Tuning a nanobody against an archaeal phosphoribosyltransferase

The surface this nanobody covers on its target, a phosphoribosyltransferase from Candidatus Bathyarchaeota, brings together the N-terminal tail, the edge of some strands and a helical region near the C-terminus. It mixes hydrophobic side chains with charged ones, mostly lysines. Every structure here is modelled, and every verdict on binding comes from a computed assessment of the interface, not a measurement.

Target sequence: MKTLNFKVLKLNQVYIDSIKLWEKIVKDGFKPTIIIAVLDGGYLPSKILSELWGGLKLVTVKVKAYKGFRKKKPRIIQPFPVFPKKGNILVVDDVTDSGETLELILNSLKGKKLNIKTATLHKKPWSKYSPNYYVHEVKEWVVYPWEYVETIQNIAKKFKVEGKNLKKTNDFLVKIGLSKEIVRKVLGLIF

Starting nanobody: EVQLVESGGGTVQPGGSLRLSCEVSGTGFYFLGMGWDRQAPGKQRELVATIDFLDGTHYADSVKGRFAISRDKDKNTVYLEMNNLKPEDTAVYYCDVQYLPEDSTTPQSSWGQGTQVTVSS

Predicted structure:
Amino acid sequence: MKTLNFKVLKLNQVYIDSIKLWEKIVKDGFKPTIIIAVLDGGYLPSKILSELWGGLKLVTVKVKAYKGFRKKKPRIIQPFPVFPKKGNILVVDDVTDSGETLELILNSLKGKKLNIKTATLHKKPWSKYSPNYYVHEVKEWVVYPWEYVETIQNIAKKFKVEGKNLKKTNDFLVKIGLSKEIVRKVLGLIF
Amino acid sequence: EVQLVESGGGTVQPGGSLRLSCEVSGTGFYFLGMGWDRQAPGKQRELVATIDFLDGTHYADSVKGRFAISRDKDKNTVYLEMNNLKPEDTAVYYCDVQYLPEDSTTPQSSWGQGTQVTVSS
């Protein structure tokens, strides 16, 4: 049974956690030559890490996970750019839940002479894959700053179907930790 | 506050089907999610299936493809369709709900009393 507590992160906390992640990597002695950002959620932590290393090369990959009626696997939908045949690669995402996204990326790089480490801000305790570096274990449903709009829209749509009025929907969103102003502005786009 | 009414258990032959239901009643809360756990004699309680308030579903590997969790459009009734039942599915099935009271900031959980499912020839 998954715990359904919410943890709304603010941009400042994401920045602080990215610095903590960088500190763990430096303390371990790993010196990446390139960062692979797992879109979408890995981009901002990766950009912060790149700056902490003085503008380290940053490339992106996008993976789409199927949920489904049958066995379906996540797929890379934005191909890897050409990247070095050697070096220290840091793969960065915001959170590992099932671990499938990071495993897919690691498997696509398997068979190359690369030193690959993985990093996330958060890890779910039930994830089968543990990143080499992470800041916190979290059981909560984490809402990252890049997810605020989508989260508000999805909850508002669901609660409308369930007969909750605007006030009850607003109150819920604020209770879970979203900004009153952001909630008001985004709900204003829907209602 | 929140009350659970489970139904649909019973005895069935291998390969049979059952539909469990769990009606959550009460007012003044937000539905966060619901699920089914089971406990066979002498075994630990295990997760069977969950559905969250955004209709995201999760299944234990042992039931994937045979069981389906769904939610009533009107509200707060959740079903577990159990198909191709096997003797190893014999257990007490417990409904659980997670909810947020409108007068609280802390999510709560409630469990049902359980309903027996028996799969035997």
């Amino acid at each position: 049974m998954k715990t359904l507590n919410f943890k709304v992160l603010k941009l400042n906390q994401v920045y602080i956690d990215s610095i903590k992640l960088w500190e763990k990597i430096v303390k371990d002695g790993f010196k990446p030559t390139i960062i692979i950002a797992v879109l979408d959620g890995g981009y901002l932590p990766s950009k912060i890490l790149s700056e902490l290393w003085g503008g380290l090369k940053l490339v992106t990959v996008k993976v789409k996970a199927y949920k489904g009626f049958r066995k379906k696997k996540p797929r890379i939908i934005q191909p890897f750019p050409v990247f070095p045949k050697k070096g220290n690669i840091l793969v960065v995402d915001d959170v590992t839940d099932s671990g499938e996204t990071l495993e897919l990326i690691l498997n696509s790089l398997k068979g190359k002479k690369l030193n690959i480490k993985t990093a996330t801000l958060h890890k779910k305790p039930w994830s089968k894959y543990s990143p080499n570096y992470y800041v916190h274990e979290v059981k909560e449903w984490v809402v990252y700053p890049w997810e605020y709009v989508e989260t508000i829209q999805n909850i508002a749509k669901k609660f409308k179907v369930e007969g909750k009025n605007l006030k009850k929907t607003n109150d819920f969103l604020v209770k879970i930790g979203l900004s009153k102003e952001i909630v008001r502005k985004v709900l204003g786009l829907i209602f | 506050e929140v009350q659970l009414v489970e139904s649909g258990g019973g005895t069935v032959q291998p390969g049979g089907s059952l539909r469990l239901s769990c009606e959550v009643s009460g007012t003044g809360f937000y539905f966060l999610g619901m699920g089914w756990d089971r406990q066979a004699p002498g075994k630990q309680r295990e997760l069977v299936a969950t559905i969250d308030f955004l209709d995201g579903t999760h299944y234990a590997d042992s039931v994937k493809g045979r069981f389906a969790i769904s939610r009533d459009k009107d509200k707060n009734t959740v079903y577990l369709e159990m198909n191709n039942l096997k003797p190893e599915d014999t257990a007490v099935y417990y409904c659980d709900v997670q909810y947020l009271p409108e007068d609280s900031t802390t999510p709560q959980s409630s469990w049902g009393q359980g309903t027996q499912v028996t799969v035997s020839s």

Residues are numbered sequentially along each chain, not by an antibody scheme. In the starting model, the binder's CDR1 sets Tyr30 against the target's helical region, while CDR2 lays Phe53 and Leu54 by target Trp141. From CDR3, Gln98 hydrogen-bonds to the target's tail and Glu102 pairs with its lysines. All substitutions are in the binder, and each mutant is built on and compared with the best design so far.

1. Q: What does Gln98Asn do in CDR3? A: Predicted affinity is about the same, so Gln98 stays. Glutamine hydrogen-bonds to the backbone of target Lys2 and Leu4. The shorter asparagine keeps only the Leu4 bond but rests against Met1, Thr3 and Leu4, which may make up the difference.

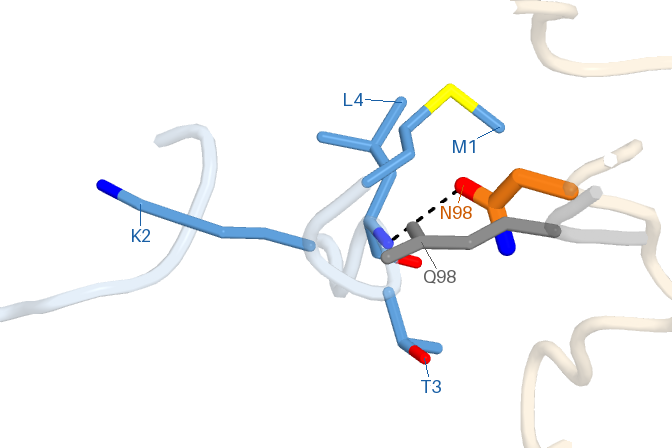
Gln98Asn beside target Met1, Lys2, Thr3 and Leu4, with the old side chain gray, the new one orange and target residues blue. The close-ups each come from a single predicted structure, whose polar contacts are dashed; the text goes by what most predictions agree on, which may be fewer bonds.

2. Q: How does Met34Ala in CDR1 fare? A: It is predicted to impair binding and is dropped. Met34 has no steady contact with the target, yet the mutant cannot be placed with confidence. The contacts do not explain this result.

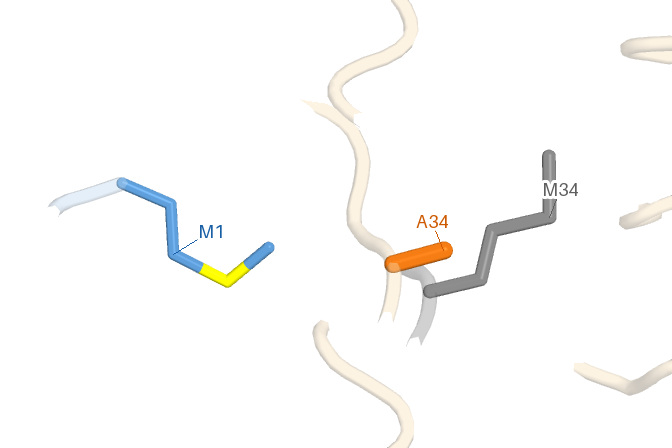
Met34Ala with target Met1.

3. Q: What about Phe53Leu + Gln98Asn? A: This mutant scores far below the starting design, with no reliable pose. Phe53 had been nestled among target Leu4, Phe6, Trp141 and Ile155, and leucine is smaller. Gln98Asn was neutral alone, so the trouble may be Leu53 in this setting, or shortening both side chains at once.

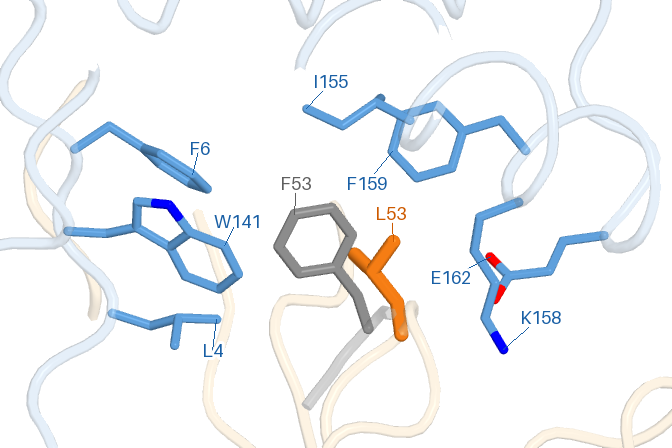
Phe53Leu, laid onto the earlier pose, near target Leu4, Phe6, Trp141 and Ile155.

4. Q: What follows from Leu32Trp + Phe53Tyr? A: Predicted affinity is much lower, and the binding pose becomes uncertain. Leu32, in CDR1, had touched target Leu4 and Phe172. Tryptophan could crowd that space, and tyrosine brings a hydroxyl into the oily surroundings of position 53, but the two effects cannot be separated.

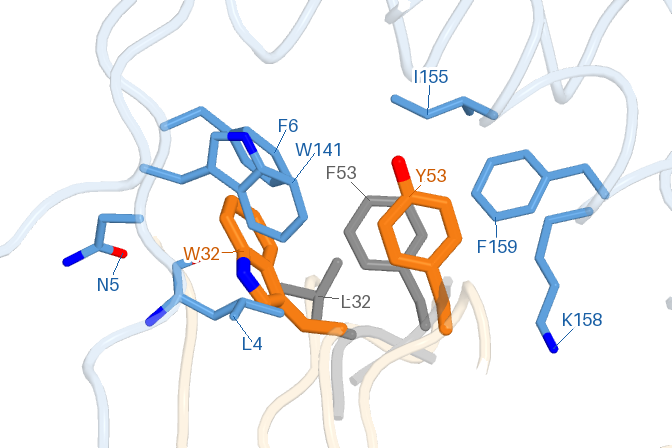
Leu32Trp + Phe53Tyr, laid onto the earlier pose, near target Leu4, Phe6, Trp141 and Ile155.

5. Q: And Gly33Gln + Met34Ala in CDR1? A: The pair is predicted to improve binding greatly and becomes the best design so far. Gly33 had no steady target contact, whereas Gln33 lies against target Met1 and Leu4 and hydrogen-bonds to the backbone of Lys2. Ala34 only grazes Met1. Elsewhere, binder Tyr30 gains contact with target Lys175, and binder Arg71 no longer sits close to the like charge of Lys158. Since Met34Ala alone was unfavorable, the glutamine probably drives the gain by securing the tail.

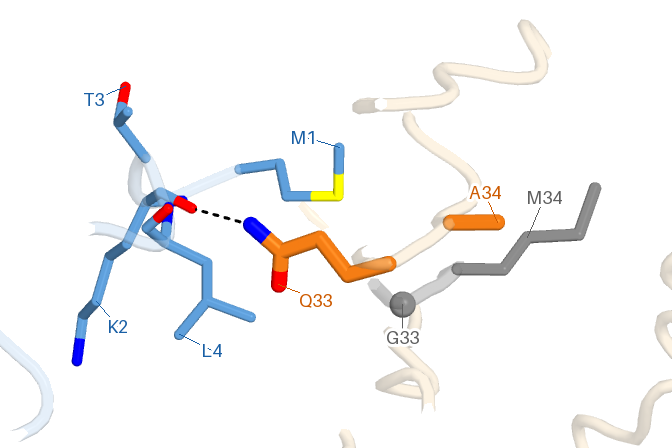
Gly33Gln + Met34Ala beside target Met1, Lys2, Thr3 and Leu4.

6. Q: What happens with Leu54Asn in CDR2? A: It scores far below the best design so far. Leucine touches target Trp141, Ile155 and Lys158, and asparagine loses Ile155. The two side chains are similar in size, so the likely cost is putting a polar amide against a hydrophobic surface.

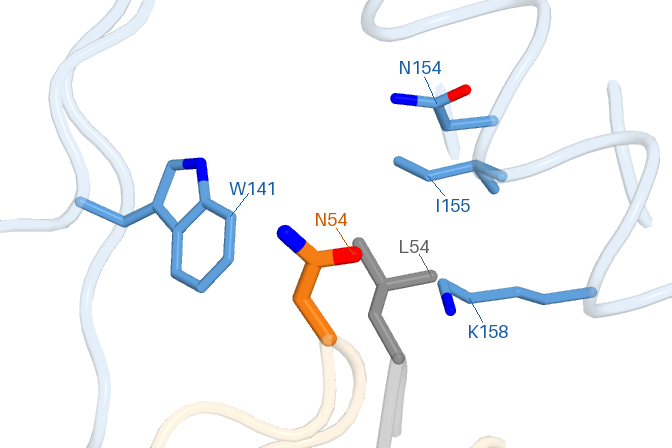
Leu54Asn with target Trp141, Asn154, Ile155 and Lys158.

7. Q: How does Phe53Tyr + Asp55Val compare? A: A large drop in affinity is predicted, with no dependable pose. Phe53 by now also reaches target Phe159 and Phe172, a nonpolar setting for an added hydroxyl. Valine cannot make the salt bridge that Asp55 forms with target Lys158. Either change could be responsible, though tyrosine at 53 has now appeared in two low-scoring mutants.

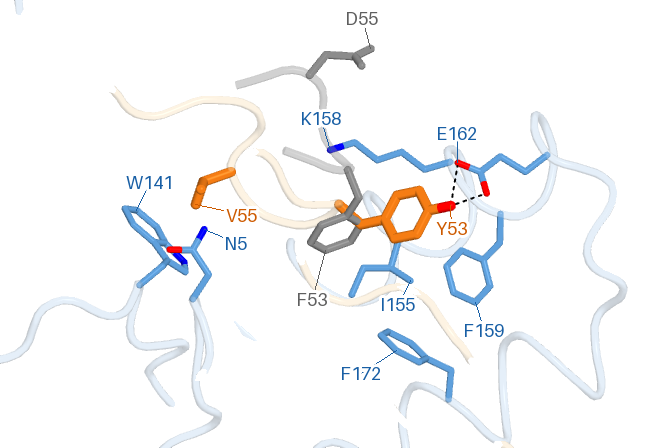
Phe53Tyr + Asp55Val near target Trp141, Ile155, Lys158, Phe159 and Phe172.

8. Q: What is the effect of Asp96Tyr in CDR3? A: The mutant scores level with the best design so far, and Asp96 stays. Both side chains touch target Met1. That methionine gains binder Asp37, Ser109 and Trp111 as partners while losing its packing with Gln33, Leu47 and Thr50. The tip of the tail seems to shift between comparable resting places.

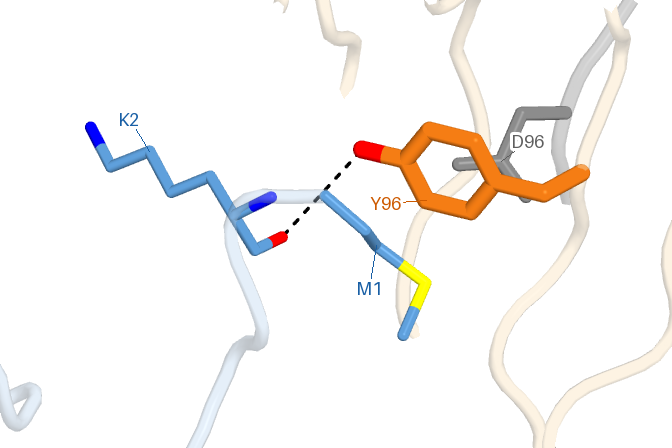
Asp96Tyr with target Met1 and Lys2.

9. Q: What comes of Tyr30Asn + Thr50Ile? A: Together they are predicted to impair binding severely, and the model finds no convincing placement. Tyr30 had contacted target Phe159, Lys164, Lys168, Phe172 and Lys175, with a hydrogen bond to the backbone of Lys168. Thr50, in CDR2, touched only Met1. Losing the ring is the likelier cause, but this mutant does not isolate it.

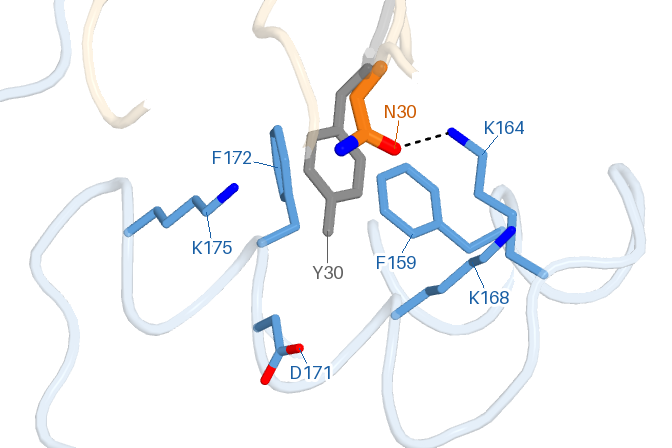
Tyr30Asn near target Phe159, Lys164, Lys168, Phe172 and Lys175.

10. Q: Where does Gln33Asn + Phe53Leu land? A: Predicted affinity is essentially unchanged, and neither substitution is kept. Asn33 still touches target Leu4 but loses Met1 and the bond to the Lys2 backbone. Leu53 keeps Phe6, Trp141, Phe159 and Phe172 while giving up Leu4 and Ile155. Both changes might be harmless, or one might offset the other.

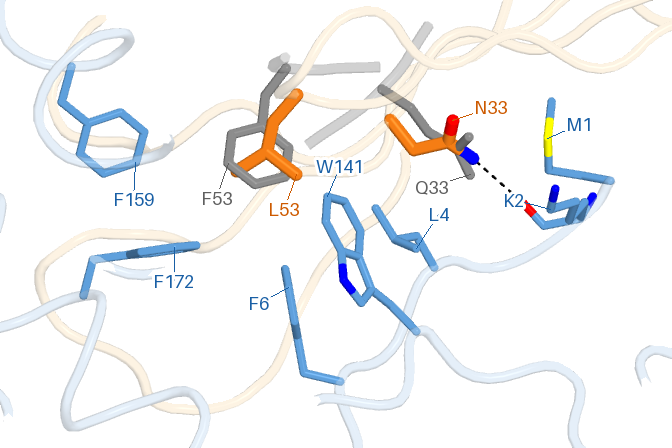
Gln33Asn + Phe53Leu with target Met1, Lys2, Leu4, Phe6, Trp141, Phe159 and Phe172.

11. Q: What do Tyr30His + Leu54Ala do together? A: Predicted affinity falls far lower, and the pose is unresolved. Histidine is smaller and more polar than tyrosine, and may not span the gap from target Phe159 to the Lys168 backbone. Alanine removes most of the side chain that covered Trp141 and Ile155. Either loss could account for the result.

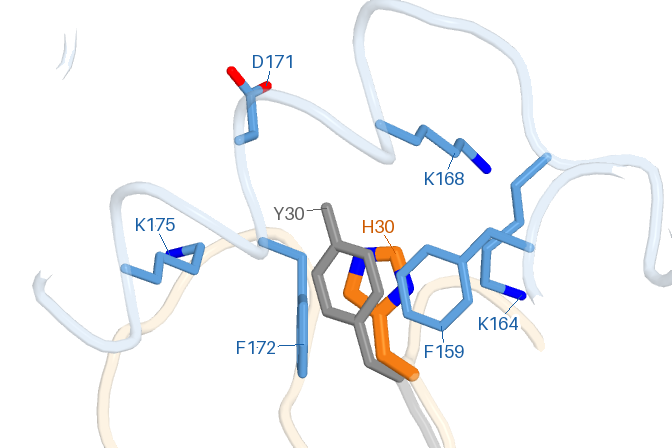
Tyr30His, laid onto the earlier pose, near target Phe159, Lys164, Lys168 and Phe172.

12. Q: How about Asp52Trp + Ser104Arg? A: This mutant scores far below the best design so far and has no trustworthy pose. Asp52, in CDR2, only brushes target Trp141, but there may be no room for a bulky ring. Ser104, in CDR3, makes a backbone hydrogen bond with target Lys175, and arginine would bring a positive charge near that lysine. Neither explanation is tested separately.

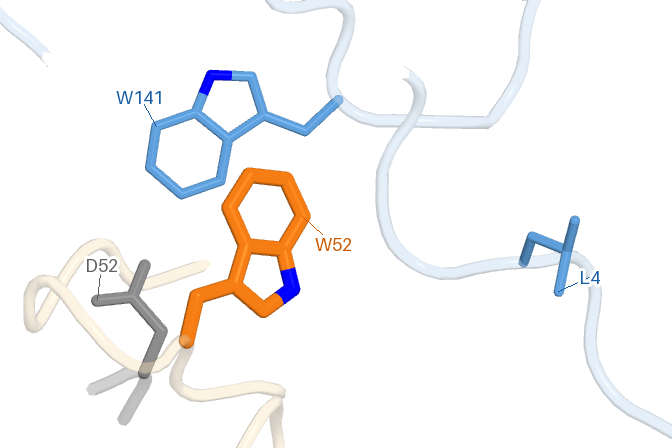
Asp52Trp with target Leu4 and Trp141.

13. Q: What does Glu102Pro do in CDR3? A: It is predicted to impair binding sharply, leaving the nanobody without a well-defined position. Glu102 forms a salt bridge with target Lys168 and uses its backbone to hydrogen-bond to Lys175. Proline removes the charge and restricts the backbone, so it may undo both.

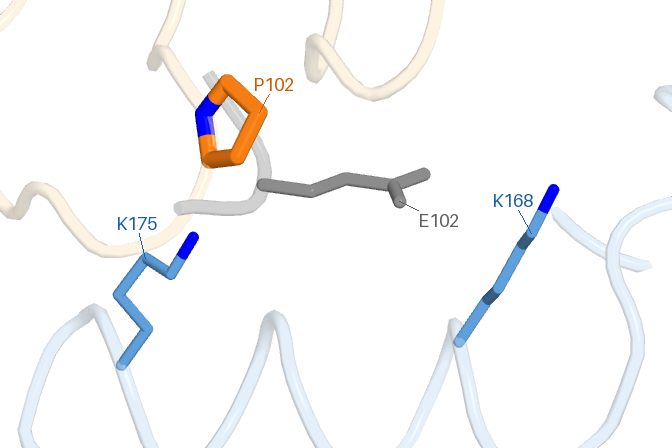
Glu102Pro with target Lys168 and Lys175.

14. Q: What happens with Phe53Leu by itself? A: Predicted affinity is higher, making this the best design so far. Leu53 gives up target Leu4 and Phe6 but holds Trp141, Ile155, Phe159 and Phe172. Binder Asp52 now settles against Trp141, Leu54 trades Lys158 for Asn154, and Glu102 adds a salt bridge to Lys164. The smaller hydrophobic side chain may let the loops seat better. Context evidently matters: mutant 3 had Leu53 with Gly33, Met34 and Asn98, and mutant 10 suggests that shortening Gln33 cancels the benefit.

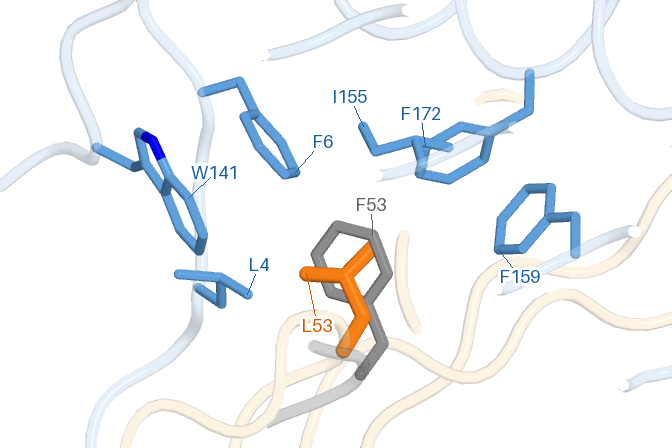
Phe53Leu among target Leu4, Phe6, Trp141, Ile155, Phe159 and Phe172.

15. Q: And Leu53Asn at the same position? A: It scores far below the leucine version, and no pose can be trusted. Asparagine is close to leucine in size, but its amide would face target Trp141, Ile155, Phe159 and Phe172, which offer little hydrogen bonding. This pocket appears to need a nonpolar occupant.

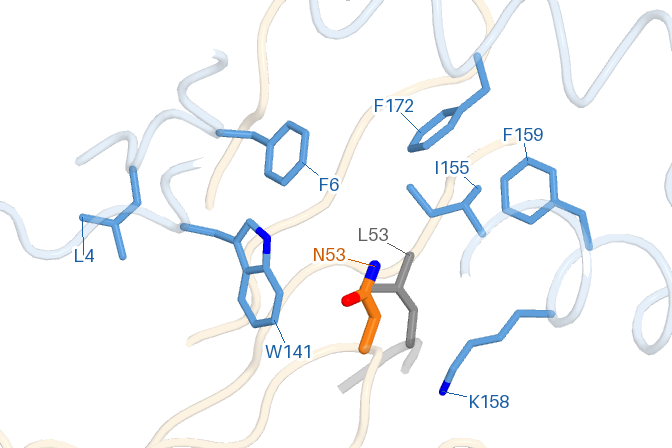
Leu53Asn near target Trp141, Ile155, Phe159 and Phe172.

16. Q: What does Gln33Gly do in CDR1? A: Predicted affinity is much lower, so Gln33 stays. Glycine loses target Met1 and the hydrogen bond to the Lys2 backbone, and only skims Leu4. Binder Leu47 and Thr50 also let go of Met1, and Phe29 loses its backbone bond to target Lys164. With Ala34 still present, this isolates the glutamine's contribution and supports its role in holding the tail.

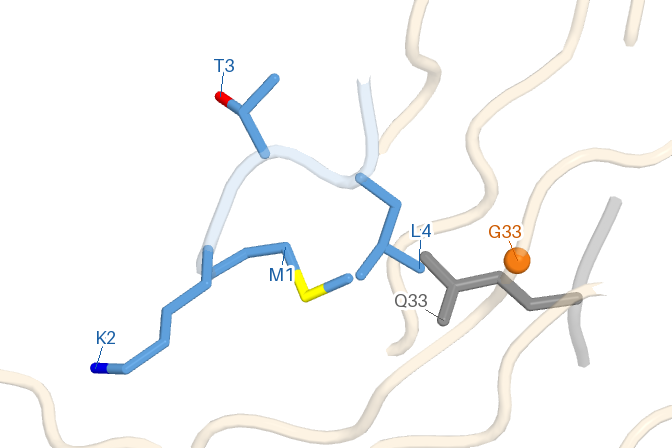
Gln33Gly beside target Met1, Lys2, Thr3 and Leu4.

The overall best is mutant 14, which carries Gly33Gln + Met34Ala + Phe53Leu. Its predicted affinity is far higher than that of the starting design, although confidence in the modelled interface is only moderate.

Final nanobody: EVQLVESGGGTVQPGGSLRLSCEVSGTGFYFLQAGWDRQAPGKQRELVATIDLLDGTHYADSVKGRFAISRDKDKNTVYLEMNNLKPEDTAVYYCDVQYLPEDSTTPQSSWGQGTQVTVSS

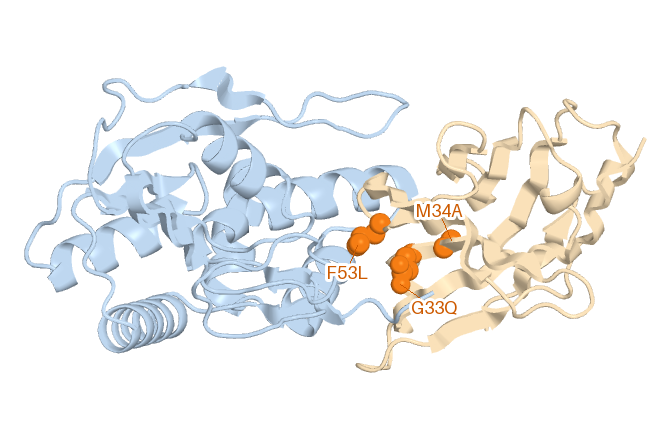
The whole final complex, with the target pale blue, the binder pale orange and side chains that differ from the start as orange spheres.

What does this target want from a binder? At its tail, the predictions favor glutamine at binder position 33, long enough to lie along Met1 and Leu4 and able to hydrogen-bond to the Lys2 backbone. Nearby positions 96 and 98 seem more tolerant, and Ala34 is carried along with no demonstrated benefit of its own.

On the hydrophobic patch formed by target Trp141, Ile155, Phe159 and Phe172, they favor nonpolar side chains at binder positions 53 and 54. Leucine does best at both, although at 53 it comes out ahead only alongside Gln33. Against the helices, they favor keeping the ring of Tyr30, the acidic Glu102 facing target Lys164 and Lys168, and probably Asp55 facing Lys158. The evidence for Tyr30 and Asp55 comes only from combined substitutions.

The clearest things to avoid are glycine at 33, asparagine at 53 or 54, and proline at 102. Tyrosine at 53, tryptophan at 32 or 52 and arginine at 104 are also suspect, though each appears only together with another substitution.